Student: The target is an ABM domain-containing protein from Pyrinomonadaceae, and the site is a helical surface with an adjoining loop and strand. The binder is an antibody Fv, numbered sequentially along each chain.

Target: MTNNKNIVLIARLKVKKDSVERAKQAALAIVEDSRAEKGCLNYDFHQAIDDESVFIWHETWENEAAIEAHGKSKHFDAFSRQIKDLIDEPLQITLTKMVSEKARINRV

Starting design: VH: QVQLQESGPGLVKPSETLSLTCAVSGYSIKDGFQWGWIRQPPGKGLEWIGSIFFFVITIYNPSLKSRVTISVDTSKNQFSLKLSSVTAADTAVYYCAGYDQNGYSIDNWGQGTLVTVSS VL: QSVLTQPPSVSAAPGQKVTISCSGSSSNSGPLMFSWYQQLPGTAPKRLIYDDNKPDSGIPDRFSGSKSGTSATLGITGLQTGDEADYYCGTSSFLGGQVFGGGTKLEIK

Backbone model:
């Protein structure tokens, strides 16, 4: 009775203070293409409330193959090339499985 | 033409840190897809150590992850490997590598540099 | 982490054909993309085949690659003494990194 075959990816990016708007627009530009990928179940992009230079993604993927396809996609490549001179720290990615009992869909 | 060249000490004492640099010529490393380090103990096979993708994401071989750091210096067009707490098992030829995004495979290898871990 | 298994060695006479296998494991990951590297004695490896079956620039057409399921095969025809080398298969993944097979020594007898 678990739904933890899905993988929840949490990513964090910190950009240079003078690059916030450009990084935000670069990340927004790939949201729809990412959501359209096979195996993408959720793809949400967030900005930290207490530090506008920090962005967080909350993503849900069916399996590792879907994440691999995302990392190899043209839109992820384009995003990466746009932000490589804007970042203050490398992108940090954590793969997780939900370990709480079954989640309700509308609470994510 | 893209060329990769390893440099660093050929002899490292046990428990110390192995440190290597890869100089890239003929290409700006910040325009690349993936840059990595591979090693080969004498008479043995190839073992991937770690890579950096798009200057954004670093990944490491899980068996080495606690001891490995890969870093980049775009102003010198170089990337580097540090492997801490070395033992004789870390004696190997070390290669730096550039990956072809289309093939998702190594299209450029450095010449390799032997690092011996010995007292 | 994935494991790629290759035979330790193969041998054949000049002019003949040989195949080198590379067996992977089933996984939940997507299709594996295989590459092949040649390492002549005392040299760095070089890429022969990428994307399962595409020869790298300058590689003779007597080198070929193929894939079936999670396994890959390197084929070499018209064997020459200069083909004597170690051959490695490999796969690369975005989050799983690079995996190499154990290598196959080709002897020309």
């Amino acid at each position: 009775m678990t739904n933890n075959k899905n993988i929840v990816l949490i990513a964090r990016l910190k950009v240079k203070k003078d690059s916030v708007e450009r990084a935000k627009q670069a990340a927004l530009a790939i949201v729809e293409d990412s959501r359209a990928e096979k195996g993408c179940l959720n793809y949400d992009f967030h900005q930290a409330i207490d530090d506008e230079s920090v962005f967080i993604w909350h993503e849900t993927w069916e399996n590792e193959a879907a994440i691999e396809a995302h990392g190899k996609s043209k839109h992820f490549d384009a995003f990466s090339r746009q932000i490589k001179d804007l970042i203050d720290e490398p992108l940090q990615i954590t793969l997780t499985k939900m370990v709480s009992e079954k989640a309700r869909i509308n609470r994510v | 033409q893209v060329q990769l060249q390893e440099s660093g000490p050929g002899l490292v004492k046990p428990s110390e840190t192995l440190s290597l640099t890869c100089a890239v010529s003929g290409y700006s490393i910040k325009d690349g897809f993936q840059w990595g380090w591979i090693r080969q103990p004498p008479g043995k096979g190839l073992e991937w150590i770690g890579s950096i993708f798009f200057f954004v994401i670093t990944i490491y071989n899980p068996s080495l992850k606690s001891r490995v750091t890969i870093s980049v210096d775009t102003s010198k067009n170089q990337f580097s490997l540090k492997l801490s707490s070395v033992t004789a098992a870390d004696t190997a030829v070390y290669y730096c590598a550039g990956y072809d995004q289309n093939g998702y495979s190594i299209d450029n290898w450095g010449q390799g540099t032997l690092v011996t871990v010995s007292s | 982490q994935s494991v790629l298994t290759q035979p330790p060695s193969v041998s054949a006479a000049p002019g003949q054909k040989v195949t080198i296998s590379c067996s992977g494991s089933s996984s939940n990951s997507g299709p594996l993309m295989f590459s092949w590297y040649q390492q002549l004695p005392g040299t760095a490896p070089k890429r022969l085949i990428y994307d399962d079956n595409k020869p790298d620039s300058g590689i003779p057409d007597r080198f070929s690659g193929s894939k079936s399921g999670t396994s890959a095969t390197l084929g070499i025809t018209g064997l020459q003494t200069g083909d004597e080398a170690d051959y490695y298969c490999g796969t690369s993944s975005f989050l799983g990194g690079q995996v190499f097979g154990g290598g196959t020594k080709l002897e020309i007898k």

How should I read the outcomes?

Tutor: Structures and binding outcomes alike are computed estimates, and none has been measured. Each trial is compared with the parent, the best design so far, and only an improved design carries its swaps forward.

Student: What happens with threonine in place of heavy-chain Ile57 and lysine in place of heavy-chain Tyr104?

Tutor: Predicted affinity decreases. Ile57, in CDR-H2, rests against target Phe76, Leu91 and Ile93, and Tyr104, in CDR-H3, against target Lys72. The variant has no reliable pose, but lost hydrophobic packing and charge repulsion are both plausible.

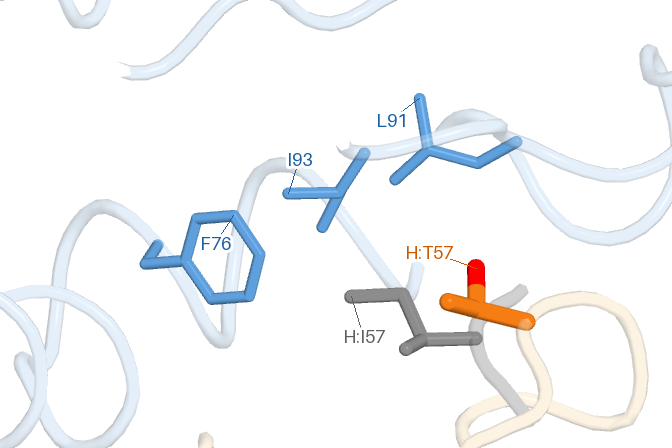
Threonine in place of heavy-chain Ile57 near target Phe76, Leu91 and Ile93, with the old side chain gray, the new orange and target residues blue. Only one of the repeated predictions is pictured each time, with dashes for its possible hydrogen bonds; the text follows the consensus of the predictions, so the two can differ.

Student: And tyrosine in place of light-chain Phe94?

Tutor: That is a poorer predicted binder. This CDR-L3 ring lies against target Glu68, Gly71 and Phe76. An added hydroxyl may fit badly there, though its placement is uncertain.

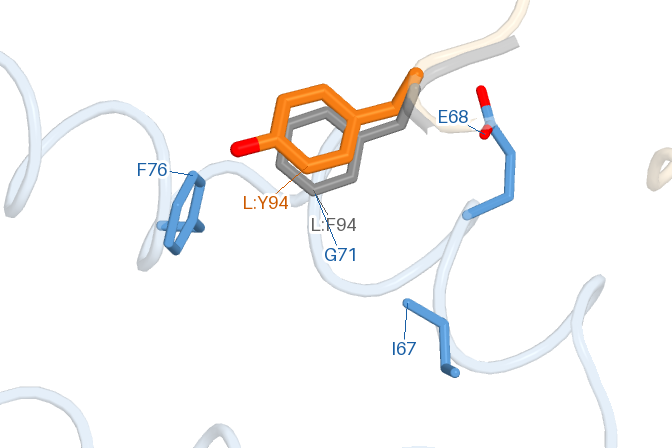
Tyrosine in place of light-chain Phe94, near target Glu68, Gly71 and Phe76.

Student: What about serine in place of light-chain Phe94, with tyrosine in place of heavy-chain Phe55?

Tutor: The pair is predicted to weaken binding. Phe55 only grazes target Ile87, so losing the Phe94 ring seems the likelier cause, but no dependable structure confirms it.

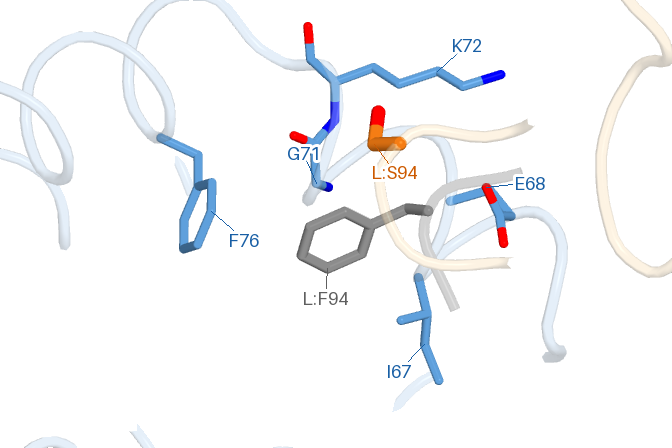
Serine in place of light-chain Phe94, overlaid on the parent's pose near target Glu68 and Phe76.

Student: Leucine in place of heavy-chain Val56, and lysine in place of light-chain Ser29?

Tutor: This is less likely to bind, by the model. Val56 makes a backbone-to-backbone hydrogen bond with target Leu91, while Ser29 brushes target Glu64 and Ala65. The new pose is too uncertain to explain the decline.

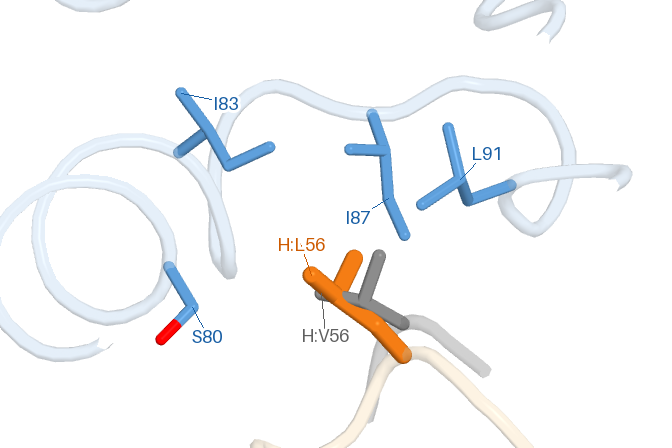
Leucine in place of heavy-chain Val56, near target Ile83 and Leu91.

Student: Phenylalanine in place of heavy-chain Tyr104, leucine in place of light-chain Ser29 and glycine in place of light-chain Leu95?

Tutor: That is expected to be a weaker binder, and its pose is unresolved. Glycine removes a side chain that meets target Ile67 and the target's own Leu95, although any of the swaps could be responsible.

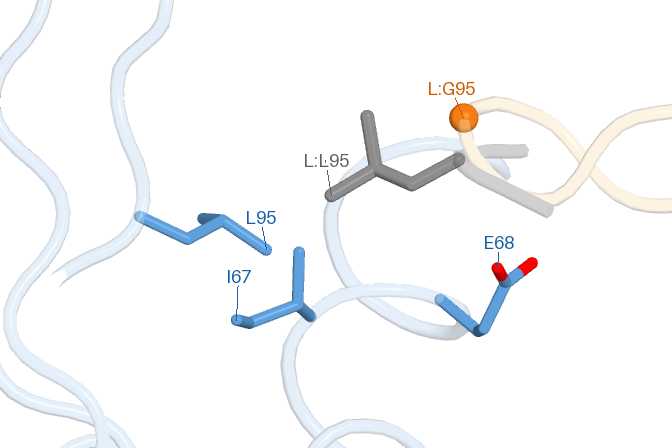
Glycine in place of light-chain Leu95, overlaid on the parent's pose near target Ile67 and Leu95.

Student: How does proline in place of heavy-chain Phe54 fare?

Tutor: Predicted affinity decreases. Phe54 sits against target Phe76, Asp77 and Ser80. Proline cannot be placed with confidence, but its rigid backbone may distort CDR-H2.

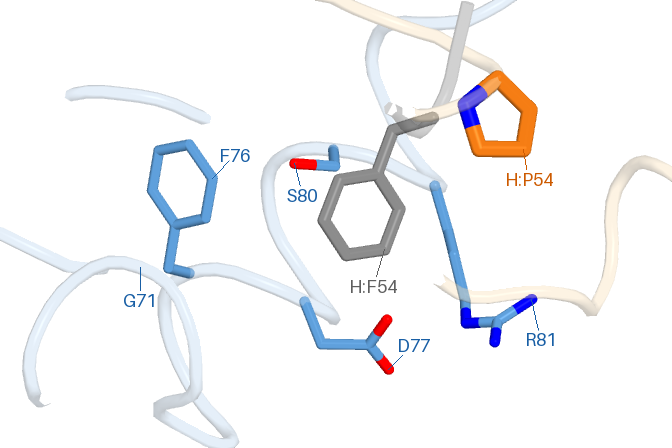
Proline in place of heavy-chain Phe54, near target Phe76, Asp77 and Ser80.

Student: And asparagine in place of heavy-chain Phe54?

Tutor: It is a better predicted binder and becomes the parent. Asparagine gives up target Phe76, keeps Ser80 and hydrogen-bonds to Asp77, suggesting that this polar spot suits a donor. Heavy-chain Asp31 loses its salt bridge to target Lys84.

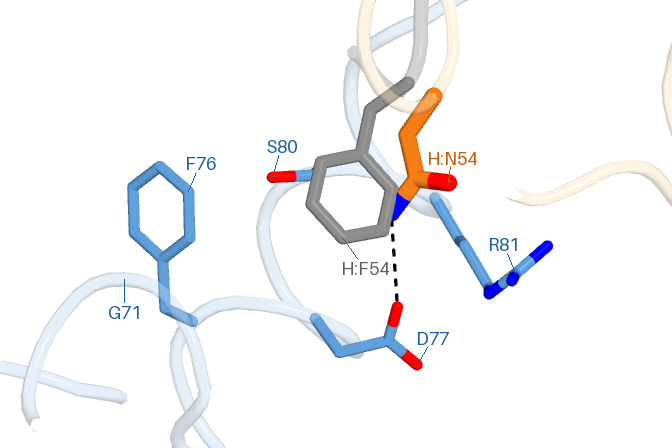
Asparagine in place of heavy-chain Phe54, near target Asp77 and Ser80.

Student: Aspartate in place of heavy-chain Asn54, with proline in place of light-chain Ser92?

Tutor: Predicted affinity decreases sharply, and no trustworthy pose emerges. Aspartate lacks asparagine's donor and may repel target Asp77. Ser92 hardly reaches target Glu68, but proline could bend CDR-L3.

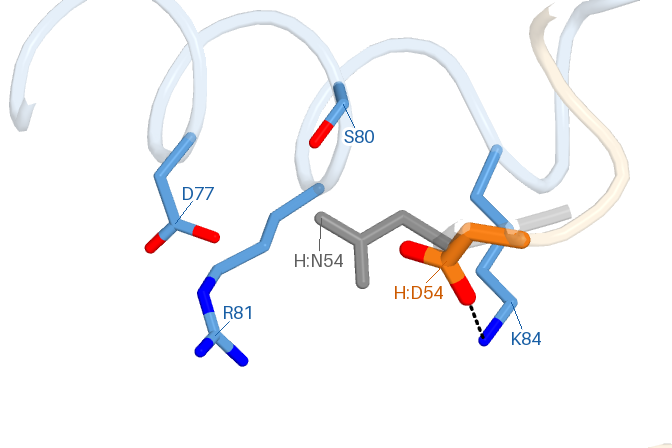
Aspartate in place of heavy-chain Asn54, near target Asp77 and Ser80.

Student: What about isoleucine in place of both heavy-chain Val56 and Thr58, plus tyrosine in place of light-chain Pro31?

Tutor: Together they are predicted to strengthen binding, and all are kept. Pro31, in CDR-L1, has no steady contact, whereas tyrosine hydrogen-bonds to target Glu64 and covers Ala65 and Glu68. Ile56 shifts its packing from target Leu91 to Ile87 while retaining the backbone bond, and position 58 still meets target Pro90. The added surface may help, but no swap can be credited alone.

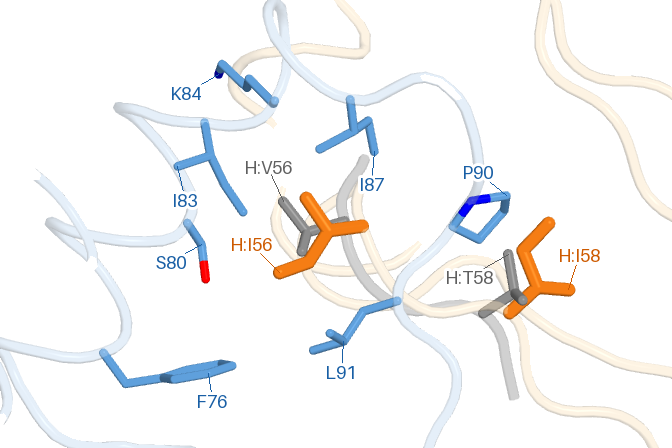
Isoleucine in place of heavy-chain Val56 and Thr58, near target Ile87, Pro90 and Leu91.

Student: Phenylalanine in place of heavy-chain Ile58, and leucine in place of heavy-chain Tyr104?

Tutor: That makes a poorer predicted binder. Phenylalanine still meets target Pro90, but leucine scarcely reaches target Lys72. Light-chain Tyr31 also loses packing against target Glu64 and Glu68, which may contribute.

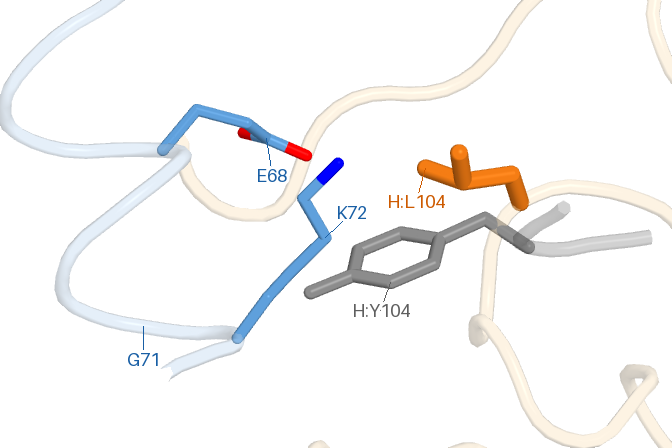
Leucine in place of heavy-chain Tyr104, near target Lys72.

Student: Leucine in place of both heavy-chain Ile56 and light-chain Phe94, with threonine in place of light-chain Tyr31?

Tutor: This is expected to be a weaker binder. Both leucines preserve their backbone hydrogen bonds, but position 94 loses its packing against target Ile67, Glu68, Gly71 and Phe76, and Thr31 makes no lasting contact. The missing rings are a likely cause.

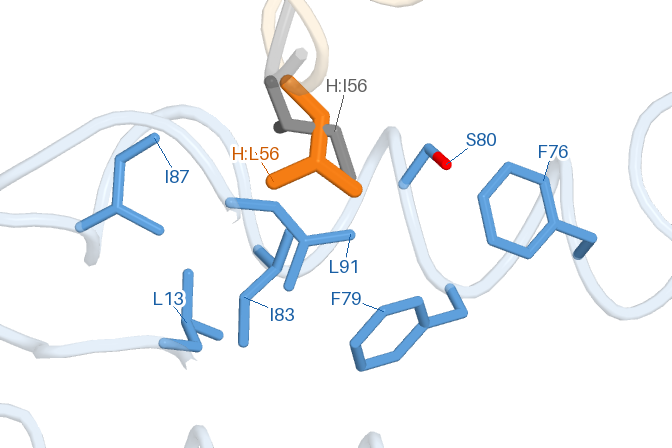
Leucine in place of heavy-chain Ile56, near target Ile83, Ile87 and Leu91.

Student: Serine in place of heavy-chain Lys30, and histidine in place of light-chain Gly96?

Tutor: Predicted affinity increases, so both carry forward. Serine, in CDR-H1, gives up a salt bridge to target Asp85 and most contact with Lys84. Histidine adds a hydrogen bond to target Glu64 that glycine lacks, which may outweigh those losses.

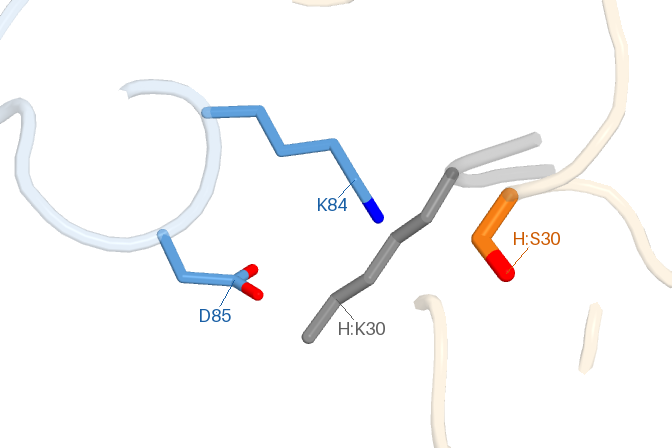
Serine in place of heavy-chain Lys30, near target Lys84 and Asp85.

Student: Asparagine in place of light-chain Ser93?

Tutor: The swap is predicted to weaken binding. Either residue only skims target Glu68, so the contacts don't explain it.

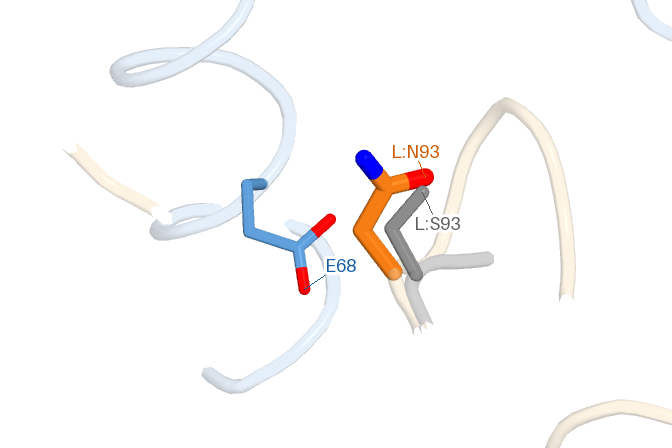
Asparagine in place of light-chain Ser93, near target Glu68.

Student: Threonine in place of light-chain Asn28, and asparagine in place of light-chain Asp52?

Tutor: Predicted affinity is about unchanged, and the parent stays. Neither original residue has a steady target contact, and the only addition is threonine's faint touch on target Glu64.

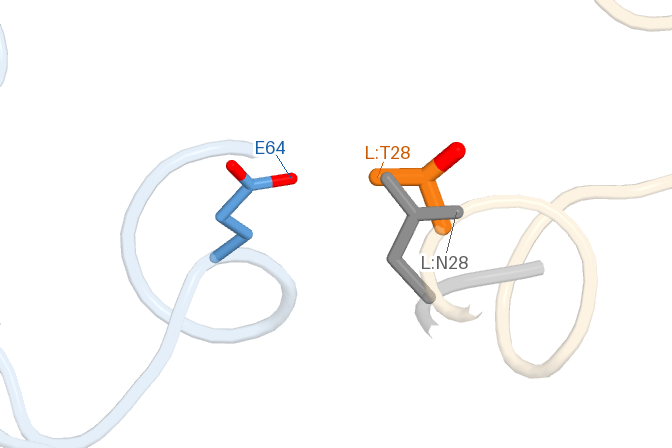
Threonine in place of light-chain Asn28, near target Glu64.

Student: What about aspartate in place of heavy-chain Tyr104?

Tutor: It is more likely to bind, by the model, and becomes the parent. Packing against target Lys72 gives way to a salt bridge. Charge pairing probably explains this, and the lysine, phenylalanine and leucine tried here cannot provide it.

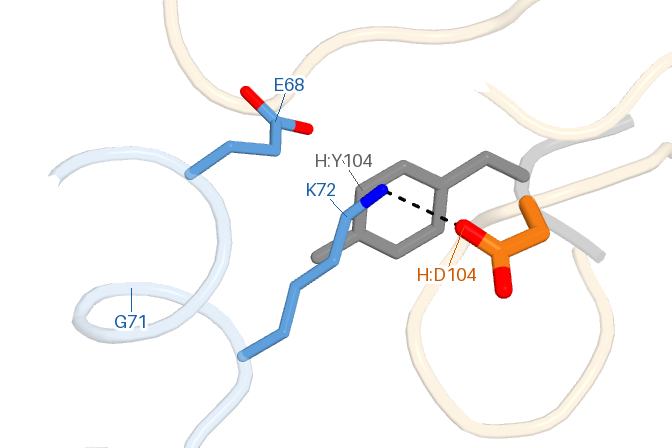
Aspartate in place of heavy-chain Tyr104, near target Lys72.

Student: And arginine in place of both heavy-chain Gln101 and light-chain Asn28?

Tutor: That is expected to be a stronger binder, and both are kept. In this parent Asn28 hydrogen-bonds to target Glu64, and arginine makes a salt bridge instead. Position 101 has no steady contact before or after, so the bridge is a plausible reason, though it is not tested alone.

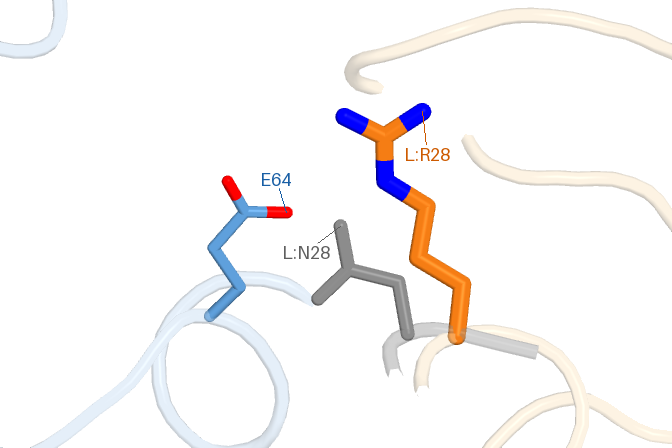
Arginine in place of light-chain Asn28, near target Glu64.

Student: Which design is best overall?

Tutor: That one, a far better predicted binder than the start, with a confidently modelled interface. It carries heavy-chain Ser30, Asn54, Ile56, Ile58, Arg101 and Asp104, and light-chain Arg28, Tyr31 and His96.

Final design: VH: QVQLQESGPGLVKPSETLSLTCAVSGYSISDGFQWGWIRQPPGKGLEWIGSIFNFIIIIYNPSLKSRVTISVDTSKNQFSLKLSSVTAADTAVYYCAGYDRNGDSIDNWGQGTLVTVSS VL: QSVLTQPPSVSAAPGQKVTISCSGSSSRSGYLMFSWYQQLPGTAPKRLIYDDNKPDSGIPDRFSGSKSGTSATLGITGLQTGDEADYYCGTSSFLHGQVFGGGTKLEIK

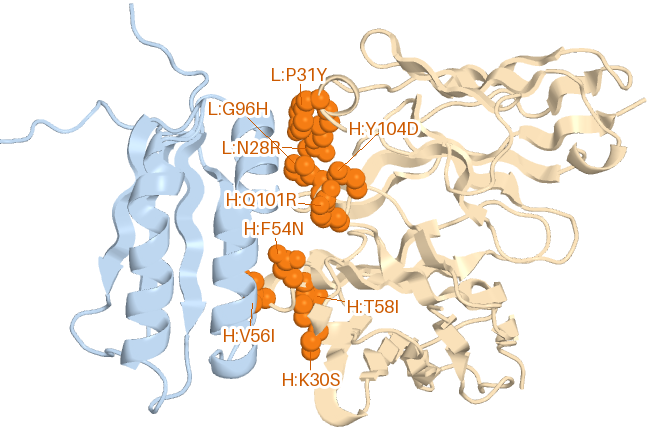
The final complex, with the target pale blue, the binder pale orange and side chains changed from the start as orange spheres.

Student: So what does this target want from a binder?

Tutor: The predictions favor a hydrophobic center with matched polar partners around it. Isoleucines at heavy-chain 56 to 58 cover target Phe76, Ile83, Ile87, Pro90, Leu91 and Ile93, while light-chain Phe94 and Leu95 cover target Ile67. The best-isolated gains are a neutral donor at heavy-chain 54 for target Asp77 and an acid at heavy-chain 104 for target Lys72. Combined swaps also favor donors or positive charge at light-chain 28, 31 and 96, around target Glu64.

They disfavor replacing light-chain Phe94, proline at heavy-chain 54 and asparagine at light-chain 93. Less certainly, they argue against shrinking the hydrophobic side chains or placing like charges opposite target Lys72 and Asp77.